Q: What are the target and the starting binder?

A: The target is a cytosolic protein from Bacillus, possibly a single domain of it: MSVIHDQFDAISIRNVHRQLKEIQMIATTNRCIDWELASALDHVTRAAGMLCNVIEEHLDGTRSDVDALYYIEEKLSAALSMAKKIDNRREPV

The binder is a 114-residue nanobody: QVQLVESGGGLVQAEGSLRLSCLVSGDDLSVDMMGWYRQAPGKQREFVARIEEGGKPSYADSVRGRFTISKDNSKKTLYLQMGSLQPEDTAVYYCRLIGFYLYWGQGTQVTVSS

Folding the sequences together gives this model.
Amino acid sequence: MSVIHDQFDAISIRNVHRQLKEIQMIATTNRCIDWELASALDHVTRAAGMLCNVIEEHLDGTRSDVDALYYIEEKLSAALSMAKKIDNRREPV
Amino acid sequence: QVQLVESGGGLVQAEGSLRLSCLVSGDDLSVDMMGWYRQAPGKQREFVARIEEGGKPSYADSVRGRFTISKDNSKKTLYLQMGSLQPEDTAVYYCRLIGFYLYWGQGTQVTVSS
């Protein structure tokens, strides 16, 4: 049994996945309030959602042809770009 | 809740054309990858085509040059234009969403007669 089977169960990971989806939907619904923050949160939650997909497939014994790492890296690259724009908004004291 | 509904399958003669559609509800297809897979009787499901969120397509070698994947984000629809169809293309075709969650459609039958 892998370390993942020791530390994760399918019900718990599906609950984590669902909570991430709720956060992602709130981020996209509220883009007009703060575009960069909402976009960063959206992309981070999508990366986390793909990690959940990988864990769920592993627990199920399924392999897919999805390049999960590529997806995660692309989403985090976009999120980092938005986070840097937020950081650049800081005013000097 | 995401739903994927394929349509446009049917019976067609060799060298004919079909256009498959996949209507997506409950998600925004502009931000994820989507694709088409197929399964012939007695065979494993195989990759046919994929389109990235930005619109970049990729194809299995067996369909390159004959099939075109595209999407219309405003209609929430993924397409597969299939040309120069051969009996070997006979299969159930499945829509695939690759994003926050991973989904399969129910499939649509394509039958190519000689």
């Amino acid at each position: 049994m892998s370390v993942i089977h020791d530390q994760f169960d399918a019900i718990s990971i599906r609950n984590v996945h669902r909570q991430l989806k709720e956060i992602q939907m709130i981020a996209t619904t509220n883009r007009c309030i703060d575009w960069e923050l909402a976009s960063a949160l959206d992309h981070v939650t999508r990366a986390a959602g793909m990690l959940c997909n990988v864990i769920e497939e592993h627990l199920d014994g399924t392999r897919s042809d999805v390049d999960a790492l590529y997806y995660i890296e692309e989403k985090l690259s976009a999120a980092l770009s938005m986070a840097k724009k937020i950081d650049n908004r800081r005013e000097p004291v | 809740q995401v739903q994927l509904v394929e349509s446009g399958g049917g019976l067609v003669q060799a060298e004919g054309s079909l256009r498959l559609s996949c209507l997506v509800s409950g998600d925004d297809l502009s931000v994820d990858m989507m694709g088409w897979y197929r399964q012939a009787p007695g065979k494993q499901r195989e990759f046919v085509a994929r389109i990235e969120e930005g619109g970049k397509p990729s194809y299995a070698d067996s369909v390159r040059g004959r099939f075109t994947i595209s999407k219309d984000n405003s209609k929430k629809t993924l397409y597969l234009q299939m040309g120069s169809l051969q009996p070997e293309d006979t299969a159930v075709y499945y829509c695939r969403l690759i994003g926050f969650y991973l989904y399969w459609g129910q499939g649509t039958q394509v039958t190519v007669s000689s």

Numbering runs sequentially along each chain, without an antibody scheme. All structures and outcomes here are computed, and none has been checked by experiment.

Q: Where does the nanobody sit?

A: On a mostly helical surface. The binder's CDR3 lies against target H17, L20, K21, T45, R46, G49 and N53. In CDR1, D32 pairs with target R46 and hydrogen-bonds to Y71, while framework Y37 meets a target loop at D65. Each trial is compared with the parent, the best design up to that point.

Q: Trial 1 makes R96->L and Y101->H in CDR3. R96 grazes target E57 and V66, and Y101 rests on H17 and K21. What happens?

A: The predicted effect is neutral, so the parent stays. L96 packs on target V66, H101 keeps H17 but loses K21, and binder R50 gains a salt bridge to D67. Gains and losses may cancel.

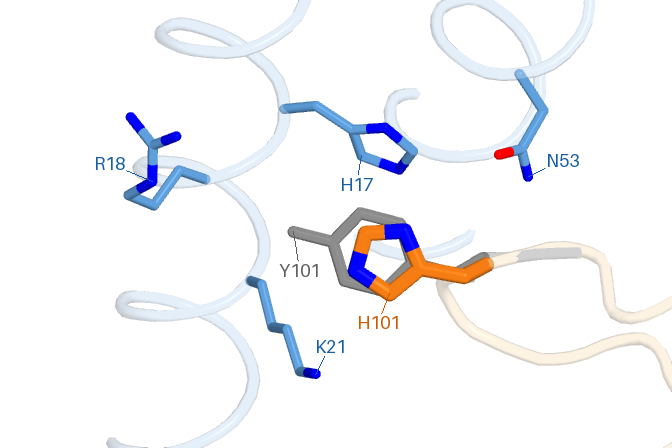
Y101->H, with the old side chain gray, the new one orange, and target H17, R18, K21 and N53 blue. Throughout, dashed lines are the polar contacts of just the one model drawn; the description keeps to bonds found in a majority of the models.

Q: Trial 2 is F100->L. This CDR3 phenylalanine touches target H17, L20, K21, T45, R46 and G49, and its backbone hydrogen-bonds to H17 and N53. How does leucine compare?

A: It is favored by the calculation and becomes the parent. L100 keeps the backbone bonds, gives up packing on target H17 and L20, and reaches Q24. The pocket is lined partly by the carbon stems of polar side chains, which probably accommodate a flexible leucine better than a rigid ring.

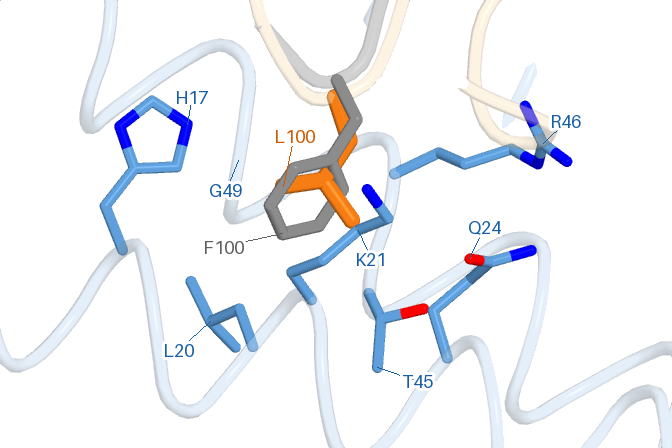
F100->L among target H17, L20, K21, Q24, T45, R46 and G49.

Q: Trial 3 combines G99->V and L100->W. G99 bonds through its backbone to target N53, and L100 occupies that pocket. The result?

A: The predicted effect is strongly negative, and no reliable pose emerges. Added bulk may crowd the loop, but this trial cannot separate the two mutations.

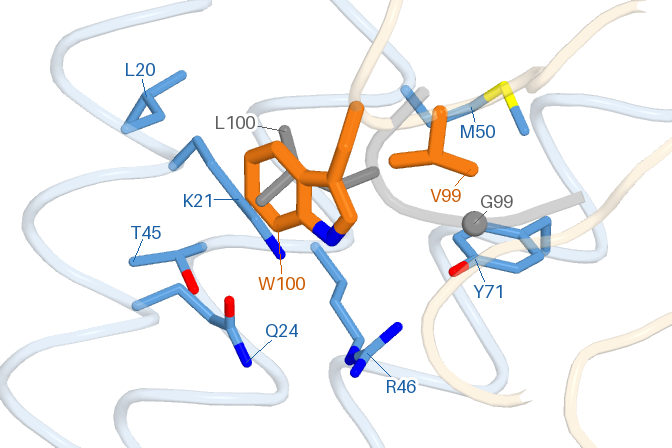
G99->V and L100->W near target K21, Q24, R46, M50 and Y71.

Q: Trial 4 tries E52->R in CDR2, where the glutamate has no consistent partner. Does it matter?

A: The calculation sees essentially no change, and the parent is kept. R52 forms a salt bridge with target E74, but an exposed ion pair may gain little over contact with water.

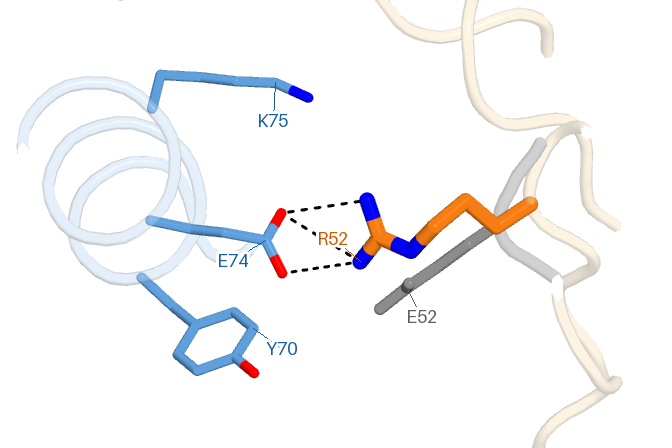
E52->R beside target Y70, E74 and K75.

Q: Trial 5 is G99->Y alone, at the glycine bonded to target N53. What follows?

A: It is heavily disfavored by the calculation, which finds no dependable placement for the binder. The loop probably lies too close to the target here to admit a ring, or needs glycine's backbone freedom.

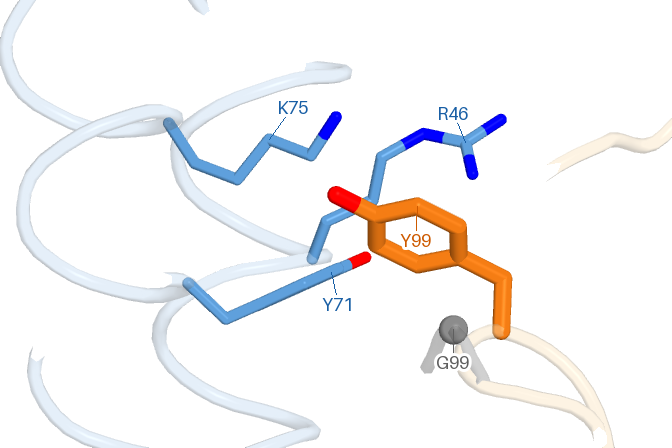
G99->Y laid onto the parent's pose, near target R46, Y71 and K75.

Q: Trial 6 isolates L100->W, replacing the leucine against target K21, Q24, T45, R46 and G49. How does it fare?

A: The predicted effect is negative. W100 adds packing on target H17 and L20 and another hydrogen bond to H17, yet backbone bonds from binder G99 to N53 and S30 to R46 disappear. The large ring seems to displace its neighbors. The milder loss here also suggests that G99->V contributed in trial 3.

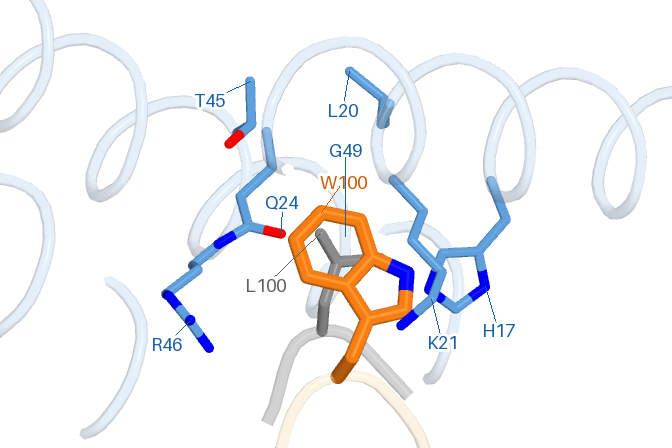
L100->W among target H17, L20, K21, Q24, T45 and R46.

Q: Trial 7 pairs D28->E in CDR1 with L100->E. D28 has a salt bridge to target K21, and L100 sits in the pocket. What is predicted?

A: A large negative effect, with no trustworthy pose. Burying a carboxylate is likely costly even near target K21 and R46, though the longer residue at binder position 28 may share the blame.

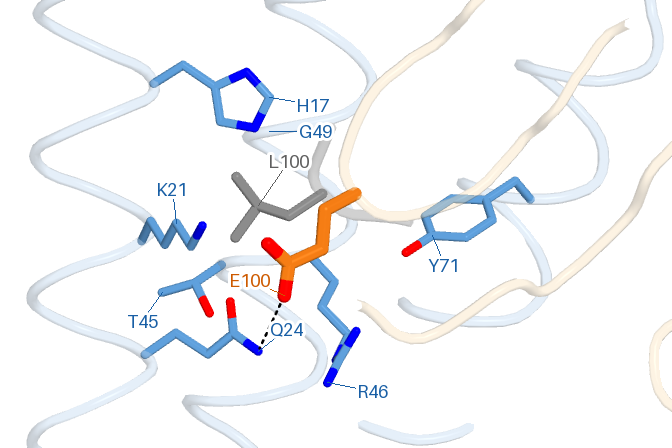
L100->E near target H17, K21, Q24, T45 and R46.

Q: Trial 8 makes R50->L in CDR2 and L100->S. R50 only brushes target Y70, while L100 packs between K21 and R46. And the outcome?

A: The calculation strongly disfavors the pair. L50 finds no stable partner. S100 hydrogen-bonds to target Q24 but loses the packing, and binder G99 lets go of N53. An emptied pocket is a plausible cause, although R50->L is never tested alone.

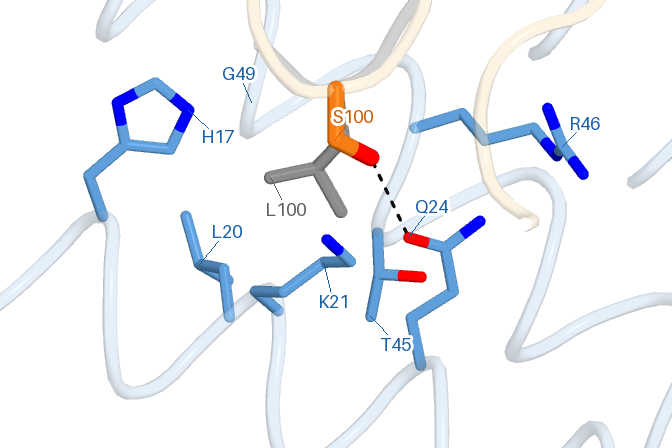
L100->S among target L20, K21, Q24, T45 and R46.

Q: Trial 9 changes only that pocket leucine, L100->N. What does it show?

A: Its predicted effect is sharply negative. N100 adds a hydrogen bond to target H17 but packs only on K21, and the bond from binder G99 to N53 is lost. Since asparagine is close to leucine in size, nonpolar character appears to matter.

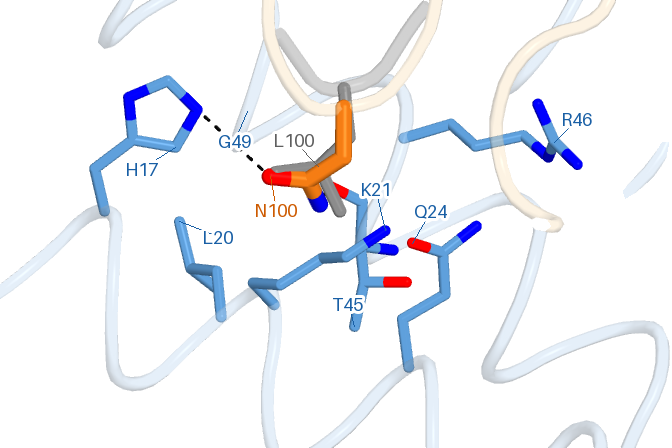
L100->N among target H17, L20, K21, Q24 and R46.

Q: Trial 10 is I98->R, at a CDR3 residue resting on target Y71. Which way does it go?

A: It is disfavored by the calculation. R98 touches target M50 as well as Y71, but binder M33 loses Y71, Y37 loses D65, and G99 loses N53. A long, charged side chain probably fits this nonpolar patch poorly.

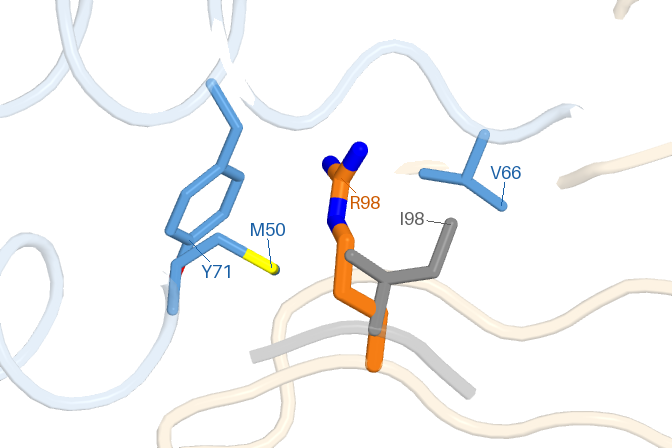
I98->R beside target M50, V66 and Y71.

Q: Trial 11 makes L102->S in CDR3, where leucine lies against target M50 and N53. What comes of it?

A: The predicted effect is positive, and this is the new parent. S102 hydrogen-bonds to target N53 through both backbone and side chain. Binder Y37 leaves D65 and joins R50 in engaging D67, while framework W104 bonds to E57. The small polar residue may let this flank settle closer.

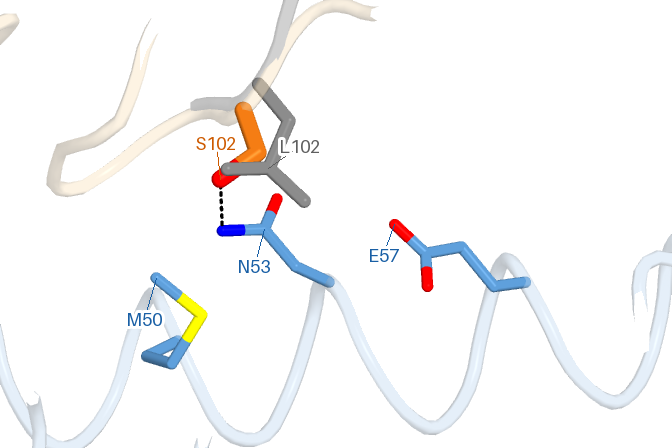
L102->S beside target M50, N53 and E57.

Q: Trial 12 tries L29->F in CDR1, where leucine hardly reaches target R46. Any effect?

A: A negative one, by the calculation. F29 makes no lasting target contact and the pose moves: binder S30 loses K21 and R46, and D32 stops packing on R46. The ring may act indirectly by reshaping CDR1.

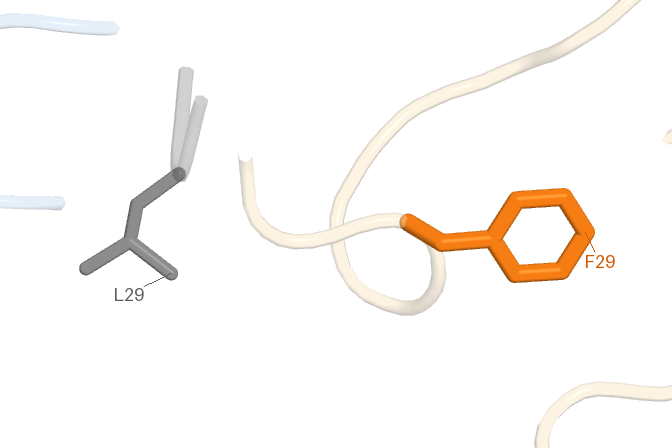
L29->F with the old binder laid onto the new pose and no target residue near enough to draw.

Q: Trial 13 joins S30->G with Y101->D. S30 touches target K21 and bonds to R46; Y101 packs on H17 and K21 and bonds to the R18 backbone. How do they do?

A: Together they are strongly disfavored by the calculation. G30 makes only glancing contact. D101 forms a salt bridge with target K21, but binder D28 loses its own, and the pose shifts, taking Y37 off V66 and D67. The new ion pair may merely replace an old one, and either mutation could drive the loss.

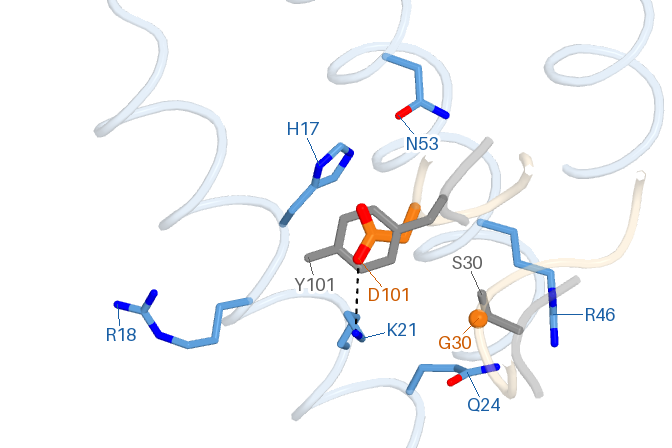
S30->G and Y101->D near target H17, R18, K21, Q24 and R46.

Q: Trial 14 is Y101->G alone, removing the ring that lies on target H17 and K21. What then?

A: The predicted effect is large and negative. G101 scarcely meets target H17 and N53, and the binder repositions, with framework Q44 and R45 reaching the target around D60 to R63. The ring likely helps hold the orientation.

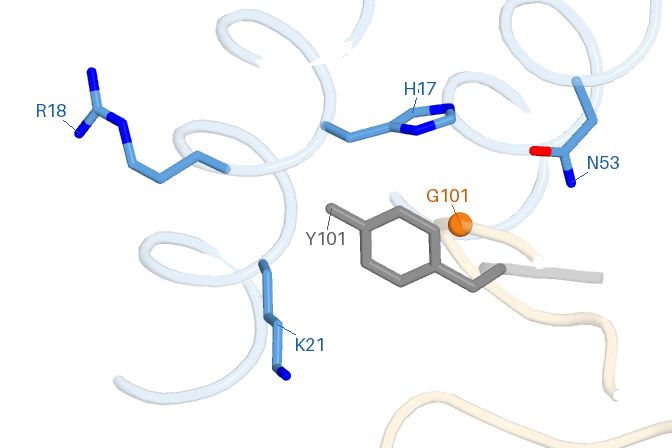
Y101->G near target H17, R18, K21 and N53.

Q: Trial 15 replaces the same tyrosine by Y101->R. How does arginine do against target H17 and K21?

A: The calculation disfavors it. R101 retains target H17 but loses K21 and the R18 bond. Positive charge probably sits badly near R18 and K21. Histidine, tolerated alongside R96->L in trial 1, suggests that another ring is a closer substitute.

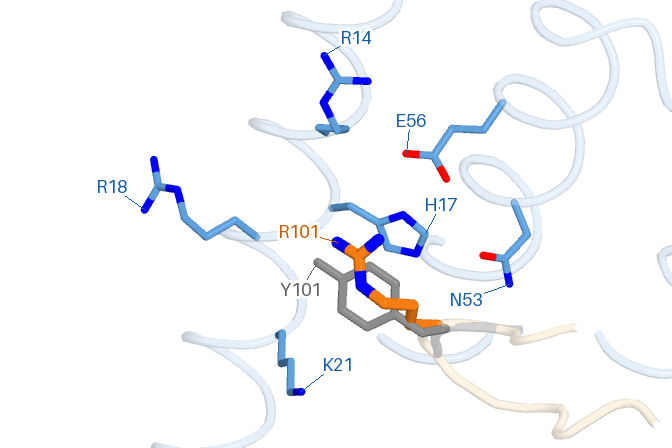
Y101->R near target R14, H17, R18, K21 and E56.

Q: Trial 16 combines M33->T in CDR1 with I98->L. Both old residues pack on target Y71. What is the verdict?

A: The pair is favored by the calculation and is carried forward. Both new residues keep target Y71, L98 adds M50, and binder R96 bonds to the V66 backbone, although S30 loses K21 and R46. The nonpolar patch may be better filled, but neither mutation can be credited separately.

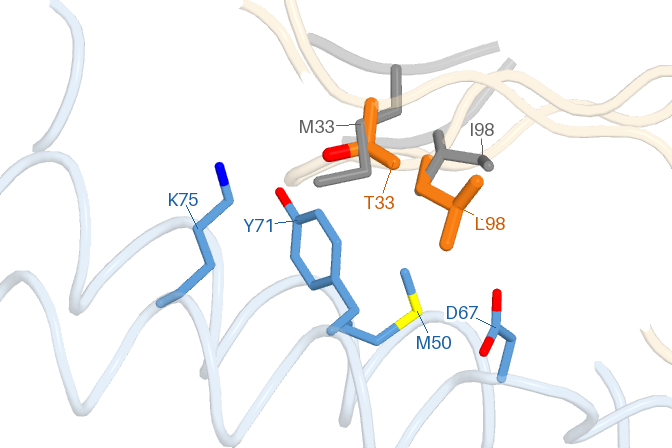
M33->T and I98->L near target M50, D67, Y71 and K75.

Q: Trial 17 makes G99->S and L100->V. G99 bonds to target N53, and L100 now touches L20, K21, Q24, T45, R46 and G49. Where does that lead?

A: To a negative predicted effect. The backbone bonds survive, but V100 no longer reaches target T45 or G49. Valine probably underfills the pocket, and serine may carry its own cost.

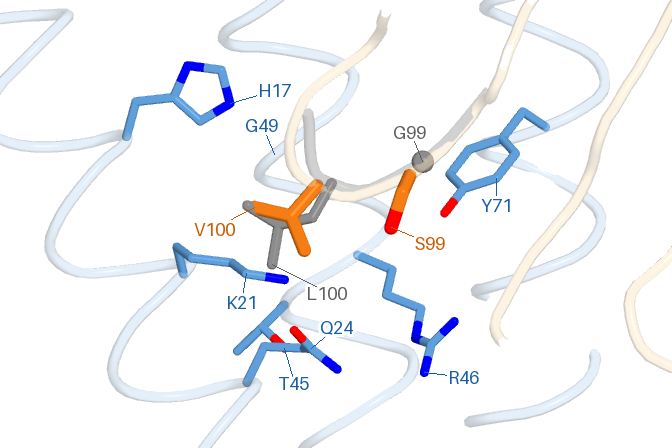
G99->S and L100->V near target K21, Q24, T45, R46 and G49.

Q: Trial 18 is D32->Y with G99->M. D32 forms salt bridges with target R46 and K75 and contacts Y71; G99 holds N53. What results?

A: The combination is severely disfavored by the calculation. In a shifted pose, Y32 bonds to target K21 instead, M99 packs on R46 and bonds through its backbone to H17 and N53, and binder T33 and Y37 lose their former partners. Lost charge pairing and added bulk could both contribute.

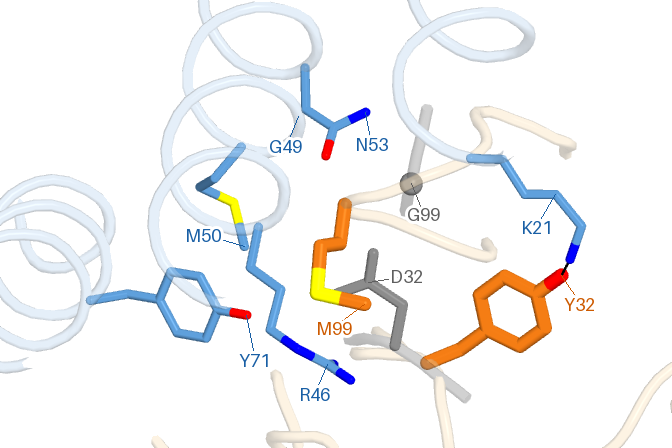
D32->Y and G99->M, with the old binder laid onto the new pose, near target K21, R46, N53 and Y71.

Q: Trial 19 tries L98->W, where leucine packs on target M50 and Y71. How does it compare?

A: Here the predicted effect is negative. W98 keeps both partners, but binder T33 loses Y71 and R96 trades the V66 backbone for E57. Like arginine, tryptophan seems too large to leave its neighbors undisturbed.

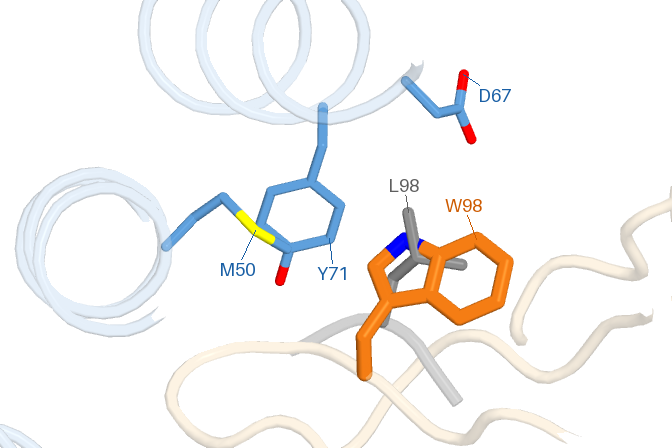
L98->W beside target M50, D67 and Y71.

Q: Which design is best overall?

A: The one from trial 16, carrying M33->T, I98->L, F100->L and L102->S. The calculation favors it far above the start and is confident in its interface: QVQLVESGGGLVQAEGSLRLSCLVSGDDLSVDTMGWYRQAPGKQREFVARIEEGGKPSYADSVRGRFTISKDNSKKTLYLQMGSLQPEDTAVYYCRLLGLYSYWGQGTQVTVSS

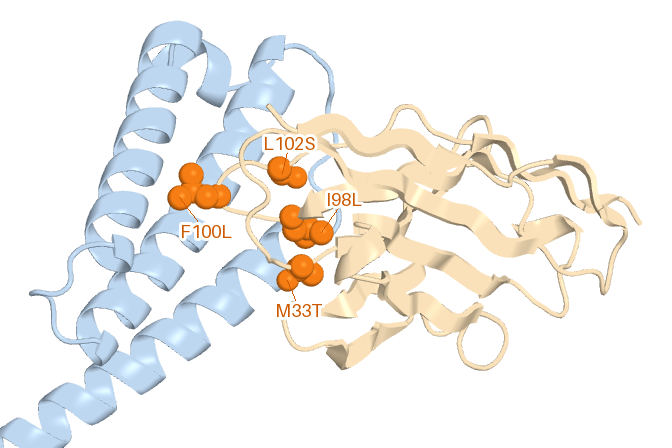
The final complex, with the target pale blue, the binder pale orange, and side chains that differ from the start as orange spheres.

Q: What does this target want from a binder?

A: The predictions favor a snug CDR3 with backbone hydrogen bonds to target H17 and N53. They prefer a medium nonpolar side chain, leucine, at binder position 100 in the pocket by K21 and R46, and at 98 against M50 and Y71, alongside T33. They also favor glycine at 99, a ring at 101 against H17 and K21, and a small polar residue at 102 beside N53.

Around this core, the best model pairs binder D32 with target R46 and K75, Y37 and R50 with D67, and W104 with E57, though these contacts are not tested individually.

The predictions argue against bulk at binder positions 29, 98 and 99, polar or oversized residues at 100, and glycine or charge at 101. An extra salt bridge or hydrogen bond brings little predicted benefit when it is exposed or costs existing packing and backbone bonds.